Side-chain changes in a minibinder against 7,8-dihydroneopterin aldolase

A tryptophan on a helix is the most distinctive residue at this site on 7,8-dihydroneopterin aldolase, from an unclassified Oleiphilus. The rest of the site mixes charged, polar and small nonpolar residues. The binder was a helical design of 92 residues. All structures and all shifts in binding described here were computed, not measured.

Target sequence: MHDIIFIEGLSVSASIGIFDWEKRVKQDLIIDCQMPYSLAKAGQTNSINDTVSYAEVANAIIAIVTSKHHDLLEHLADEITAHIFSAFPVDQIELKLAKPGAVPEAKSVGIVIQRSRV

Starting binder: SNASDAEVEAHMTKSVNMLRAGKNAAVLVNAYQSFTAKIPAKQARPLTLELIKRMEKAAKEVGSPEHQEYFEEFRDIALELLAQKEEREAAQ

The predicted pose of the binder on its target:
Amino acid sequence: MHDIIFIEGLSVSASIGIFDWEKRVKQDLIIDCQMPYSLAKAGQTNSINDTVSYAEVANAIIAIVTSKHHDLLEHLADEITAHIFSAFPVDQIELKLAKPGAVPEAKSVGIVIQRSRV
Amino acid sequence: SNASDAEVEAHMTKSVNMLRAGKNAAVLVNAYQSFTAKIPAKQARPLTLELIKRMEKAAKEVGSPEHQEYFEEFRDIALELLAQKEEREAAQ
């Protein structure tokens, strides 16, 4: 596993959290995503058909995050990764979901998960 | 355990600056909850009312609909949280 397609610092306005007030406001989620995928063929052919579009992946992530309220980052992360595996030809994902400002003393808090296609 | 006047003023200044910078209501509420969790409801009430007054002034000075919306969301939630805190401490 050598090459990676990545998304860094994707900012999405989300409805997230278990507290009642969190259901009435939007919070920024900062999302990083890394997907191992060989880039050798696209490098040779210069064809978009030989790679995975990071723009399409980013748009899919945004759509899932904004589709509804999510109580837990863990559940949201599982929804995102399941969809990416179903829609794109990637077999592994590292996904980071972060809530800046949720803990005032911290720059950010959140989760990092790693998933492989079954 | 009351907060000192200096701690209260620092919290208010930081909160107003976050609103001016365009931080959304959730960031403002998280900072408010974190600070007021450390103090009794009797101290939290006058602090909350003064903070709302300062934030309202700041939102008007910026003049954007987005800042006004964030202020209003913060105000409504902060008053709700204050009332809940007062009810909890009155029951103890």
């Amino acid at each position: 596993m050598h090459d990676i397609i990545f998304i860094e610092g994707l900012s999405v306005s989300a409805s997230i959290g278990i507290f009642d007030w969190e259901k009435r406001v939007k919070q920024d989620l900062i999302i990083d995503c890394q997907m191992p995928y060989s880039l050798a063929k696209a490098g040779q052919t210069n064809s978009i058909n030989d790679t995975v579009s990071y723009a399409e992946v980013a748009n899919a992530i945004i759509a899932i995050v904004t589709s509804k309220h999510h109580d837990l980052l863990e559940h949201l992360a599982d929804e995102i990764t399941a969809h990416i595996f179903s829609a794109f030809p990637v077999d592994q994902i590292e996904l980071k979901l972060a809530k800046p400002g949720a803990v005032p003393e911290a720059k950010s808090v959140g989760i990092v998960i790693q998933r492989s296609r079954v | 355990s009351n907060a000192s006047d200096a701690e209260v003023e620092a919290h208010m200044t930081k909160s107003v600056n976050m609103l001016r910078a365009g931080k959304n209501a959730a960031v403002l509420v998280n900072a408010y909850q974190s600070f007021t969790a450390k103090i009794p409801a009797k101290q939290a009430r006058p602090l909350t009312l003064e903070l709302i007054k300062r934030m309202e002034k700041a939102a008007k000075e910026v003049g954007s609909p987005e800042h006004q919306e964030y202020f209003e969301e913060f105000r409504d939630i902060a008053l709700e949280l204050l009332a809940q805190k007062e009810e909890r401490e009155a029951a103890q």

At the start, Ala26, Val29 and Asn30 on binder helix 2 and Ile77 on helix 4 lay against that tryptophan, target Trp21. Binder Asn24, Ser34, Glu73 and Glu80 met target Lys26, Pro104, Val25 and Arg24, respectively. Each variant was built on the best design so far, the baseline, and compared with it. Changes always refer to the binder.

With A26W+L81F, the predicted complex appeared less stable than the baseline. Binder Ala26 had rested against target Trp21 and Gln27. The tryptophan kept both, reached Glu22, Val25 and Ala102, and hydrogen-bonded to Glu22. Binder Phe81 on helix 4 met target Trp21 more fully than leucine had, and binder Ala25 picked up target Val25. However, binder Asn30 lost its packing with target Trp21 and Ala102, and Ser34 left target Pro104, suggesting that the added bulk displaced part of helix 2.

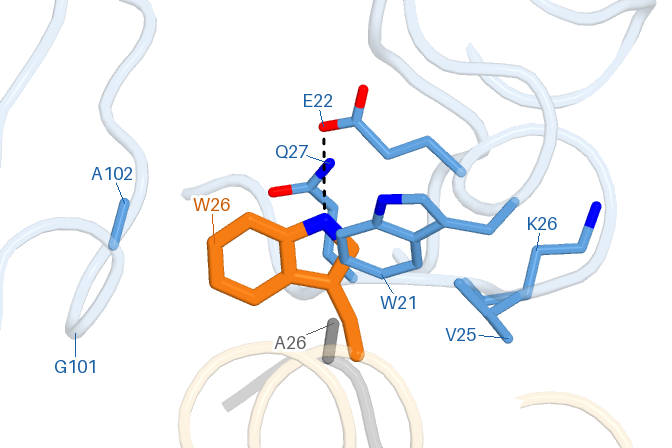
A26W is shown with the old side chain gray, the new one orange and target residues in blue, including Trp21, Glu22, Val25 and Gln27. In every panel, a dashed line is a polar contact in that particular model; the text follows the consensus of the predictions, so the two can differ.

The N24W+S34Y variant was predicted to bind far more loosely. Binder Asn24, in a loop, had hydrogen-bonded to the backbone of target Lys26, while Ser34 on helix 2 lay against target Pro104. With both small polar residues replaced by aromatics, the binder could not be placed reliably, and neither change could be blamed individually.

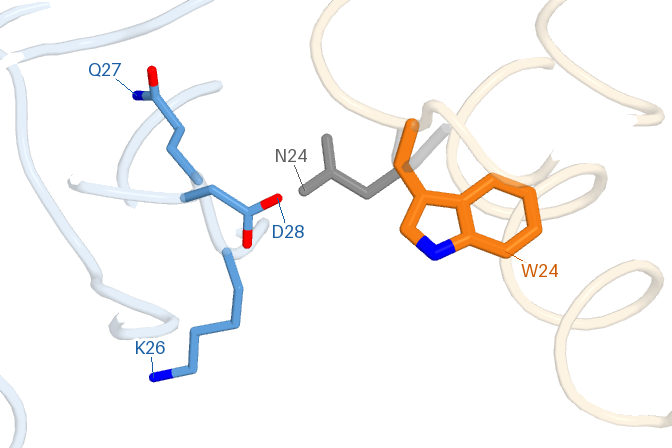
N24W, with the variant laid onto the earlier design's pose, is shown beside target Lys26, Gln27 and Asp28.

In the modelling, K14R left binding about unchanged. Binder Lys14 on helix 1 had only grazed target Pro104, and arginine found no consistent partner. Exchanging positive residues at the fringe apparently mattered little, and the starting design remained the baseline.

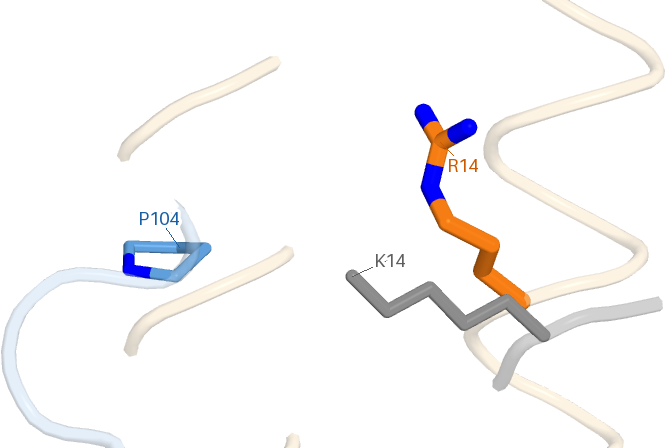
K14R is shown with target Pro104.

Following I77W, the target was expected to be bound far worse than by the baseline. Binder Ile77 had set a compact hydrocarbon side chain against target Trp21, whereas the variant had no dependable bound arrangement. An indole is also hydrophobic, but its broad, rigid shape probably did not fit the same space.

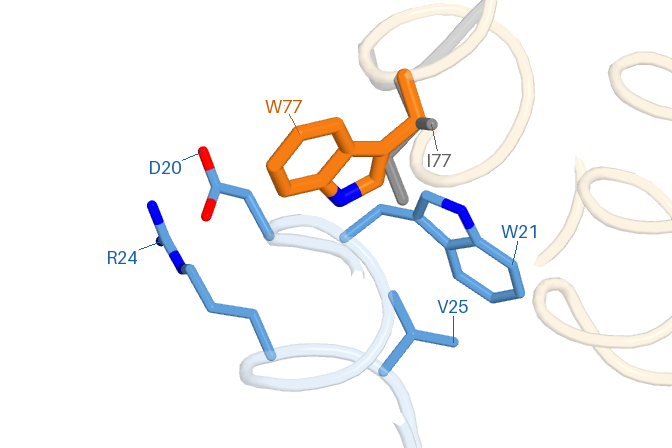
I77W is shown with target Asp20, Trp21, Arg24 and Val25.

A26L+Q33I was predicted to be strongly unfavorable for binding. On binder helix 2, Ala26 had sat against target Trp21 and Gln27, and Gln33 had brushed Trp21. The new complex was too uncertain for its contacts to be read. Crowding at position 26 was plausible, although the two changes were not separated.

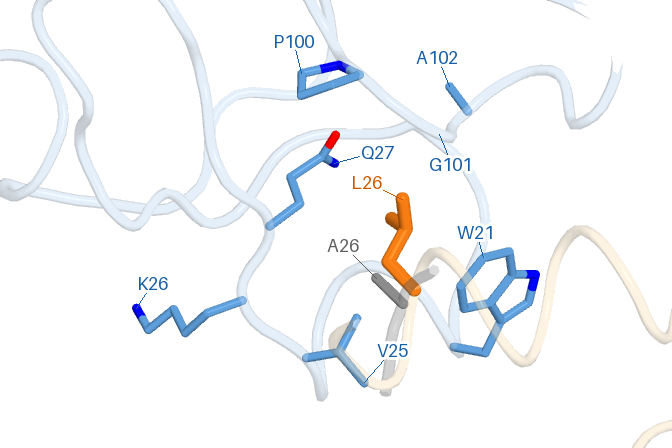
A26L is shown among target residues including Trp21, Val25, Gln27 and Pro100.

For I77Y+E80W, the computed effect on binding was severely unfavorable. The pair replaced two contacts from binder helix 4, Ile77 against target Trp21 and Glu80 in a salt bridge with target Arg24. No trustworthy placement emerged. Tryptophan cannot supply the negative charge, and tyrosine may have fitted poorly where isoleucine sat.

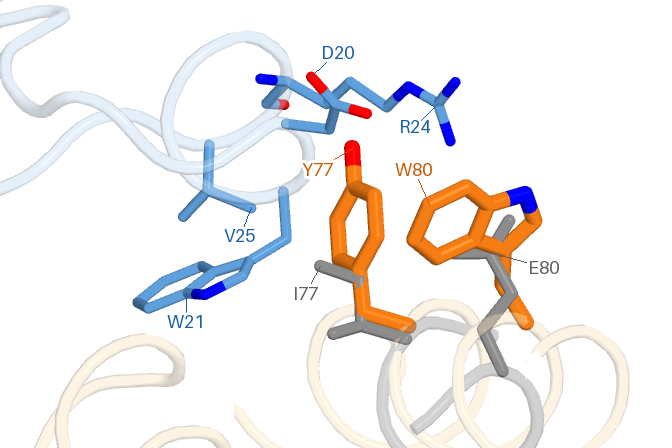
I77Y+E80W is shown with target Asp20, Trp21, Arg24 and Val25.

Carrying N24K, the modelled complex appeared more stable than the baseline. The binder's loop residue gave up its hydrogen bond to the backbone of target Lys26, lay along Lys26 and Asp28, and formed a salt bridge with Asp28. Lysine's reach and positive tip probably suited that acidic strand residue better than a short neutral amide did. This variant became the baseline.

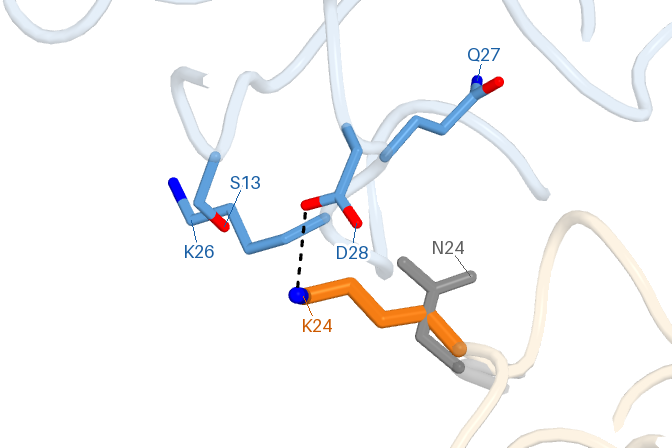
N24K is shown with target Ser13, Lys26, Gln27 and Asp28.

With A26T+V27S, the binder was predicted to hold the target much more loosely. These neighbors on binder helix 2 had both touched the target, Ala26 at Trp21 and Gln27, and Val27 at Gly101. The variant gave no credible bound structure. Adding a branch at one position, trimming the next and introducing hydroxyls at both could each have spoiled a close fit.

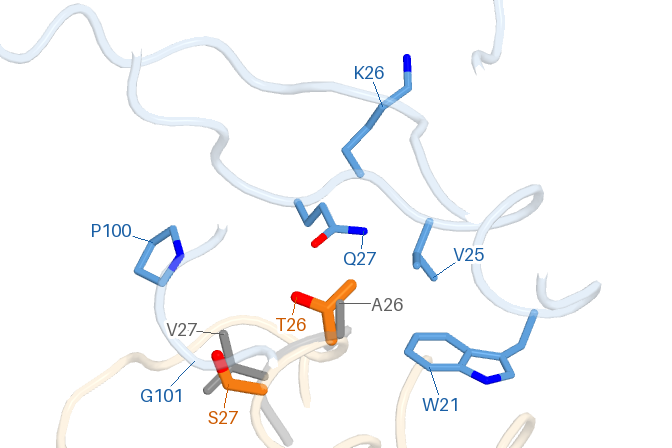
A26T+V27S is shown among target residues including Trp21, Gln27, Pro100 and Gly101.

In the calculations, I77N weakened binding greatly. Asparagine still touched target Trp21 and added a hydrogen bond to target Arg24, while binder Gln33 gained contact with target Phe19 and a hydrogen bond to Trp21. Meanwhile, binder Asn30 lost a hydrogen bond to the backbone of target Gly101, and binder Glu73 left target Val25. The new polar contacts apparently could not replace well-fitted nonpolar surface beside the indole.

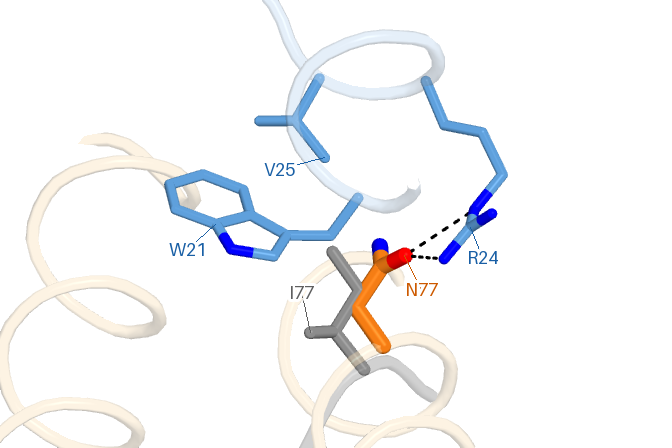
I77N is shown with target Trp21, Arg24 and Val25.

After K24R+V62L, the target was expected to be bound about as well as by the baseline. The binder's arginine kept lysine's contact with target Lys26 and its salt bridge to Asp28, and added contact with Gln27 and a hydrogen bond to Ser13. Position 62 on binder helix 3 had no lasting target contact before or after. The extra contacts brought no clear net gain, and the pair was not kept.

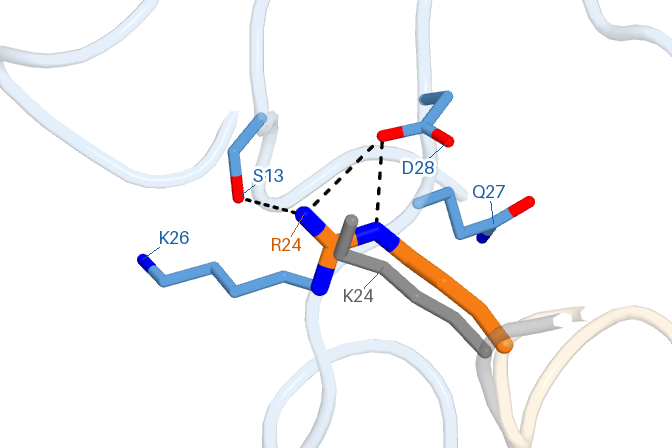
K24R is shown with target Ser13, Lys26, Gln27 and Asp28.

Q33L was predicted to be favorable for binding. Where binder Gln33 had only skimmed target Trp21, leucine settled against it. A nonpolar side chain that sits well in a helix probably covered the indole better, enough to outweigh the loss of the hydrogen bond from binder Asn30 to the backbone of target Gly101. Q33L joined N24K in the baseline.

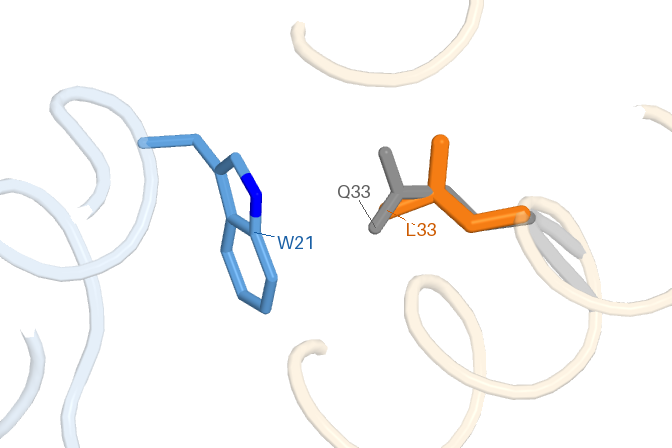
Q33L is shown with target Trp21.

For V29M, the prediction was essentially no effect on binding. Methionine on binder helix 2 lay against target Trp21 as valine had. Binder Ile77 gained contact with target Arg24, and binder Leu81 with target Trp21. Either nonpolar side chain seemed adequate at position 29, and valine stayed.

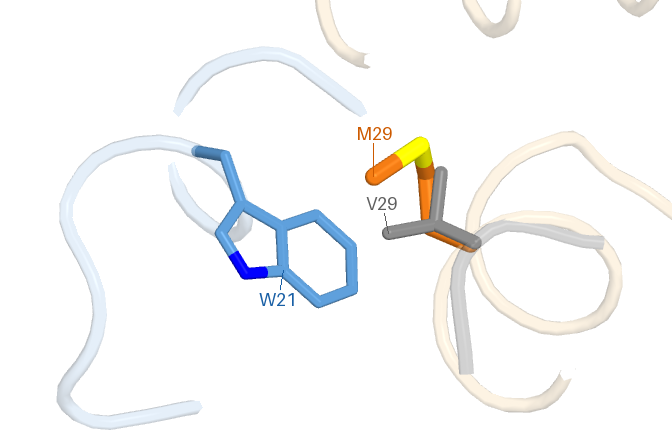
V29M is shown with target Trp21.

With N30L, the computed complex looked far less stable than the baseline. Leucine on binder helix 2 touched target Trp21 and Ala102, just as asparagine had, so the contacts did not explain the drop. One possibility is that a flat, polar amide suited the nearby loop backbone better than a branched hydrocarbon.

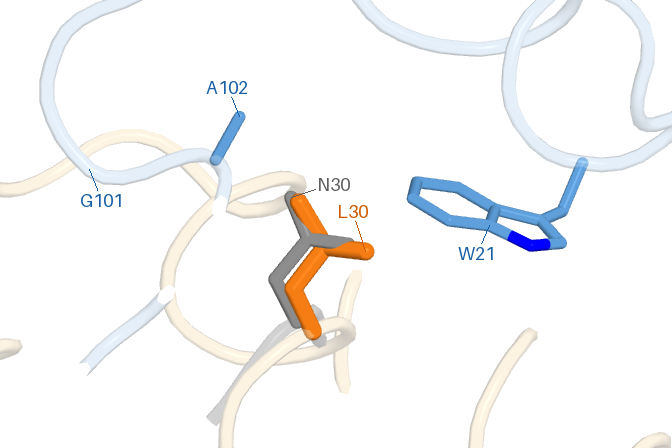
N30L is shown with target Trp21, Gly101 and Ala102.

The S34L variant was predicted to bind more loosely. Both serine and leucine at this position on binder helix 2 rested against target Pro104. A greasier side chain might seem a natural match for the proline ring, but it gained no new partner, and the contacts left the penalty unexplained.

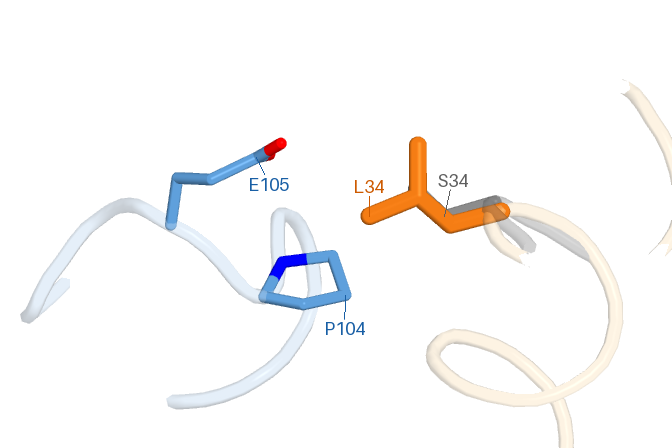
S34L is shown with target Pro104 and Glu105.

In the modelling, E69L+E80D strengthened binding. Both changes lay on binder helix 4. Asp80 preserved the salt bridge that Glu80 had made with target Arg24, while position 69 made no consistent target contact as either residue. The shorter acid may have paired with less loss of flexibility, or leucine may have helped indirectly through the binder's fold or charge. Neither was tested alone, and both entered the baseline.

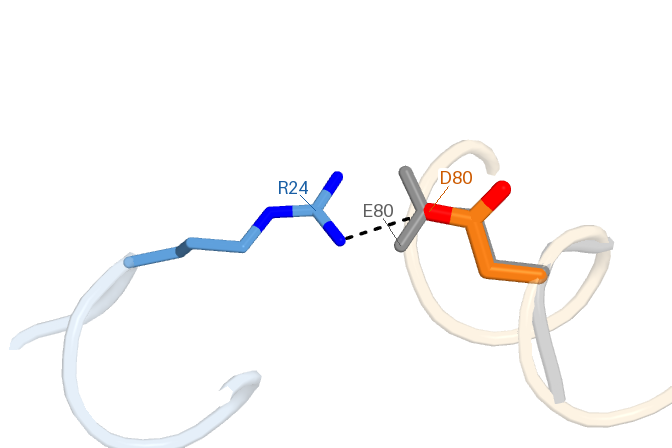
E80D is shown with target Arg24.

Following E73F, the target was expected to be bound worse than by the baseline. Phenylalanine on binder helix 4 lay against target Val25, as glutamate had. Elsewhere, binder Lys24 gained a hydrogen bond to target Ser13, but binder Val27 parted from target Gly101. The ring may have shifted how the binder sat, so that a reasonable local pairing came at a cost elsewhere.

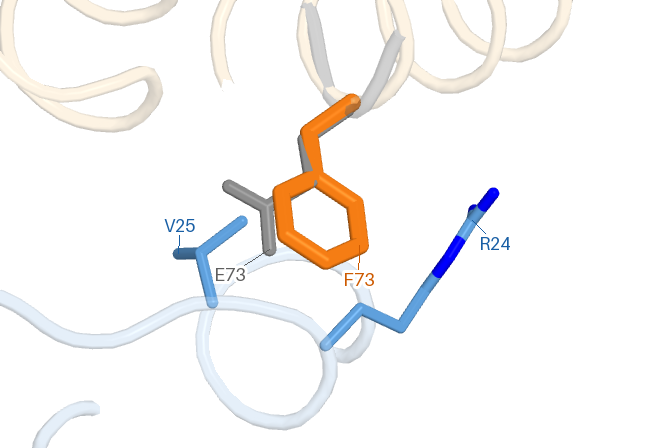
E73F is shown with target Arg24 and Val25.

S34F was predicted to be roughly neutral for binding. The ring kept binder Ser34's contact with target Pro104 and extended to target Val103. That added reach may have offset the cost of replacing serine, which leucine had not managed. The baseline kept Ser34.

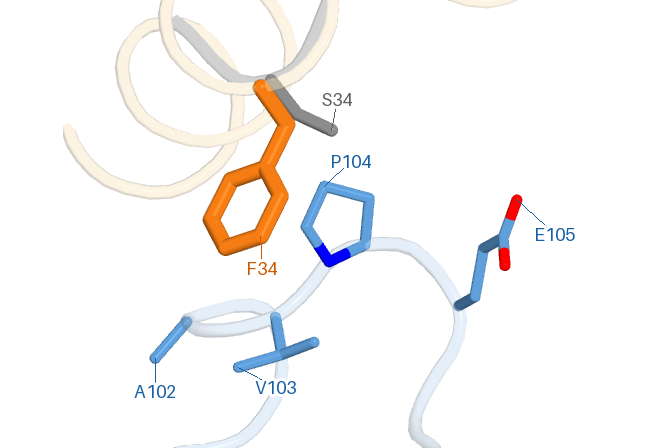
S34F is shown with target Ala102, Val103, Pro104 and Glu105.

The best design overall carried N24K+Q33L+E69L+E80D. It was predicted to bind far better than the start, and its interface was modelled with confidence.

Final binder: SNASDAEVEAHMTKSVNMLRAGKKAAVLVNAYLSFTAKIPAKQARPLTLELIKRMEKAAKEVGSPEHQLYFEEFRDIALDLLAQKEEREAAQ

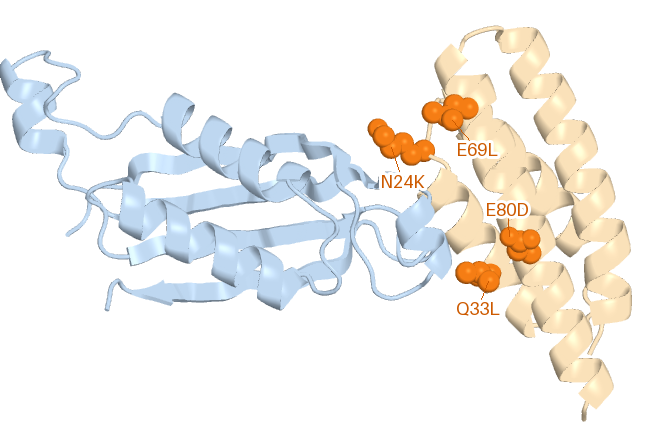
The whole final complex is shown with the target pale blue, the binder pale orange and the side chains that differ from the start as orange spheres.

For this target, the predictions favored a close, mostly aliphatic surround for Trp21, supplied by binder Ala26, Val29, Leu33 and Ile77 together with the polar Asn30. Leucine helped at 33, and methionine was tolerated at 29. Ile77 gave way to neither an indole nor an amide without a large predicted loss, and leucine in place of Asn30 was also very costly. Alanine was the safest choice at 26, though every alternative came with a second change.

Around that core, the predictions favored complementary charges: a long positive side chain at binder position 24 for target Asp28, and an acid at binder position 80 for target Arg24, with aspartate alongside Leu69 the best combination tried. Binder Val27, Ser34 and Glu73 completed the interface against target Gly101, Pro104 and Val25. Larger residues at 34 offered no predicted benefit, and phenylalanine at 73 hurt. On this evidence, avoid adding bulk or hydrophobic character indiscriminately, especially at binder positions 26, 30 and 77, and check what a new contact displaces elsewhere.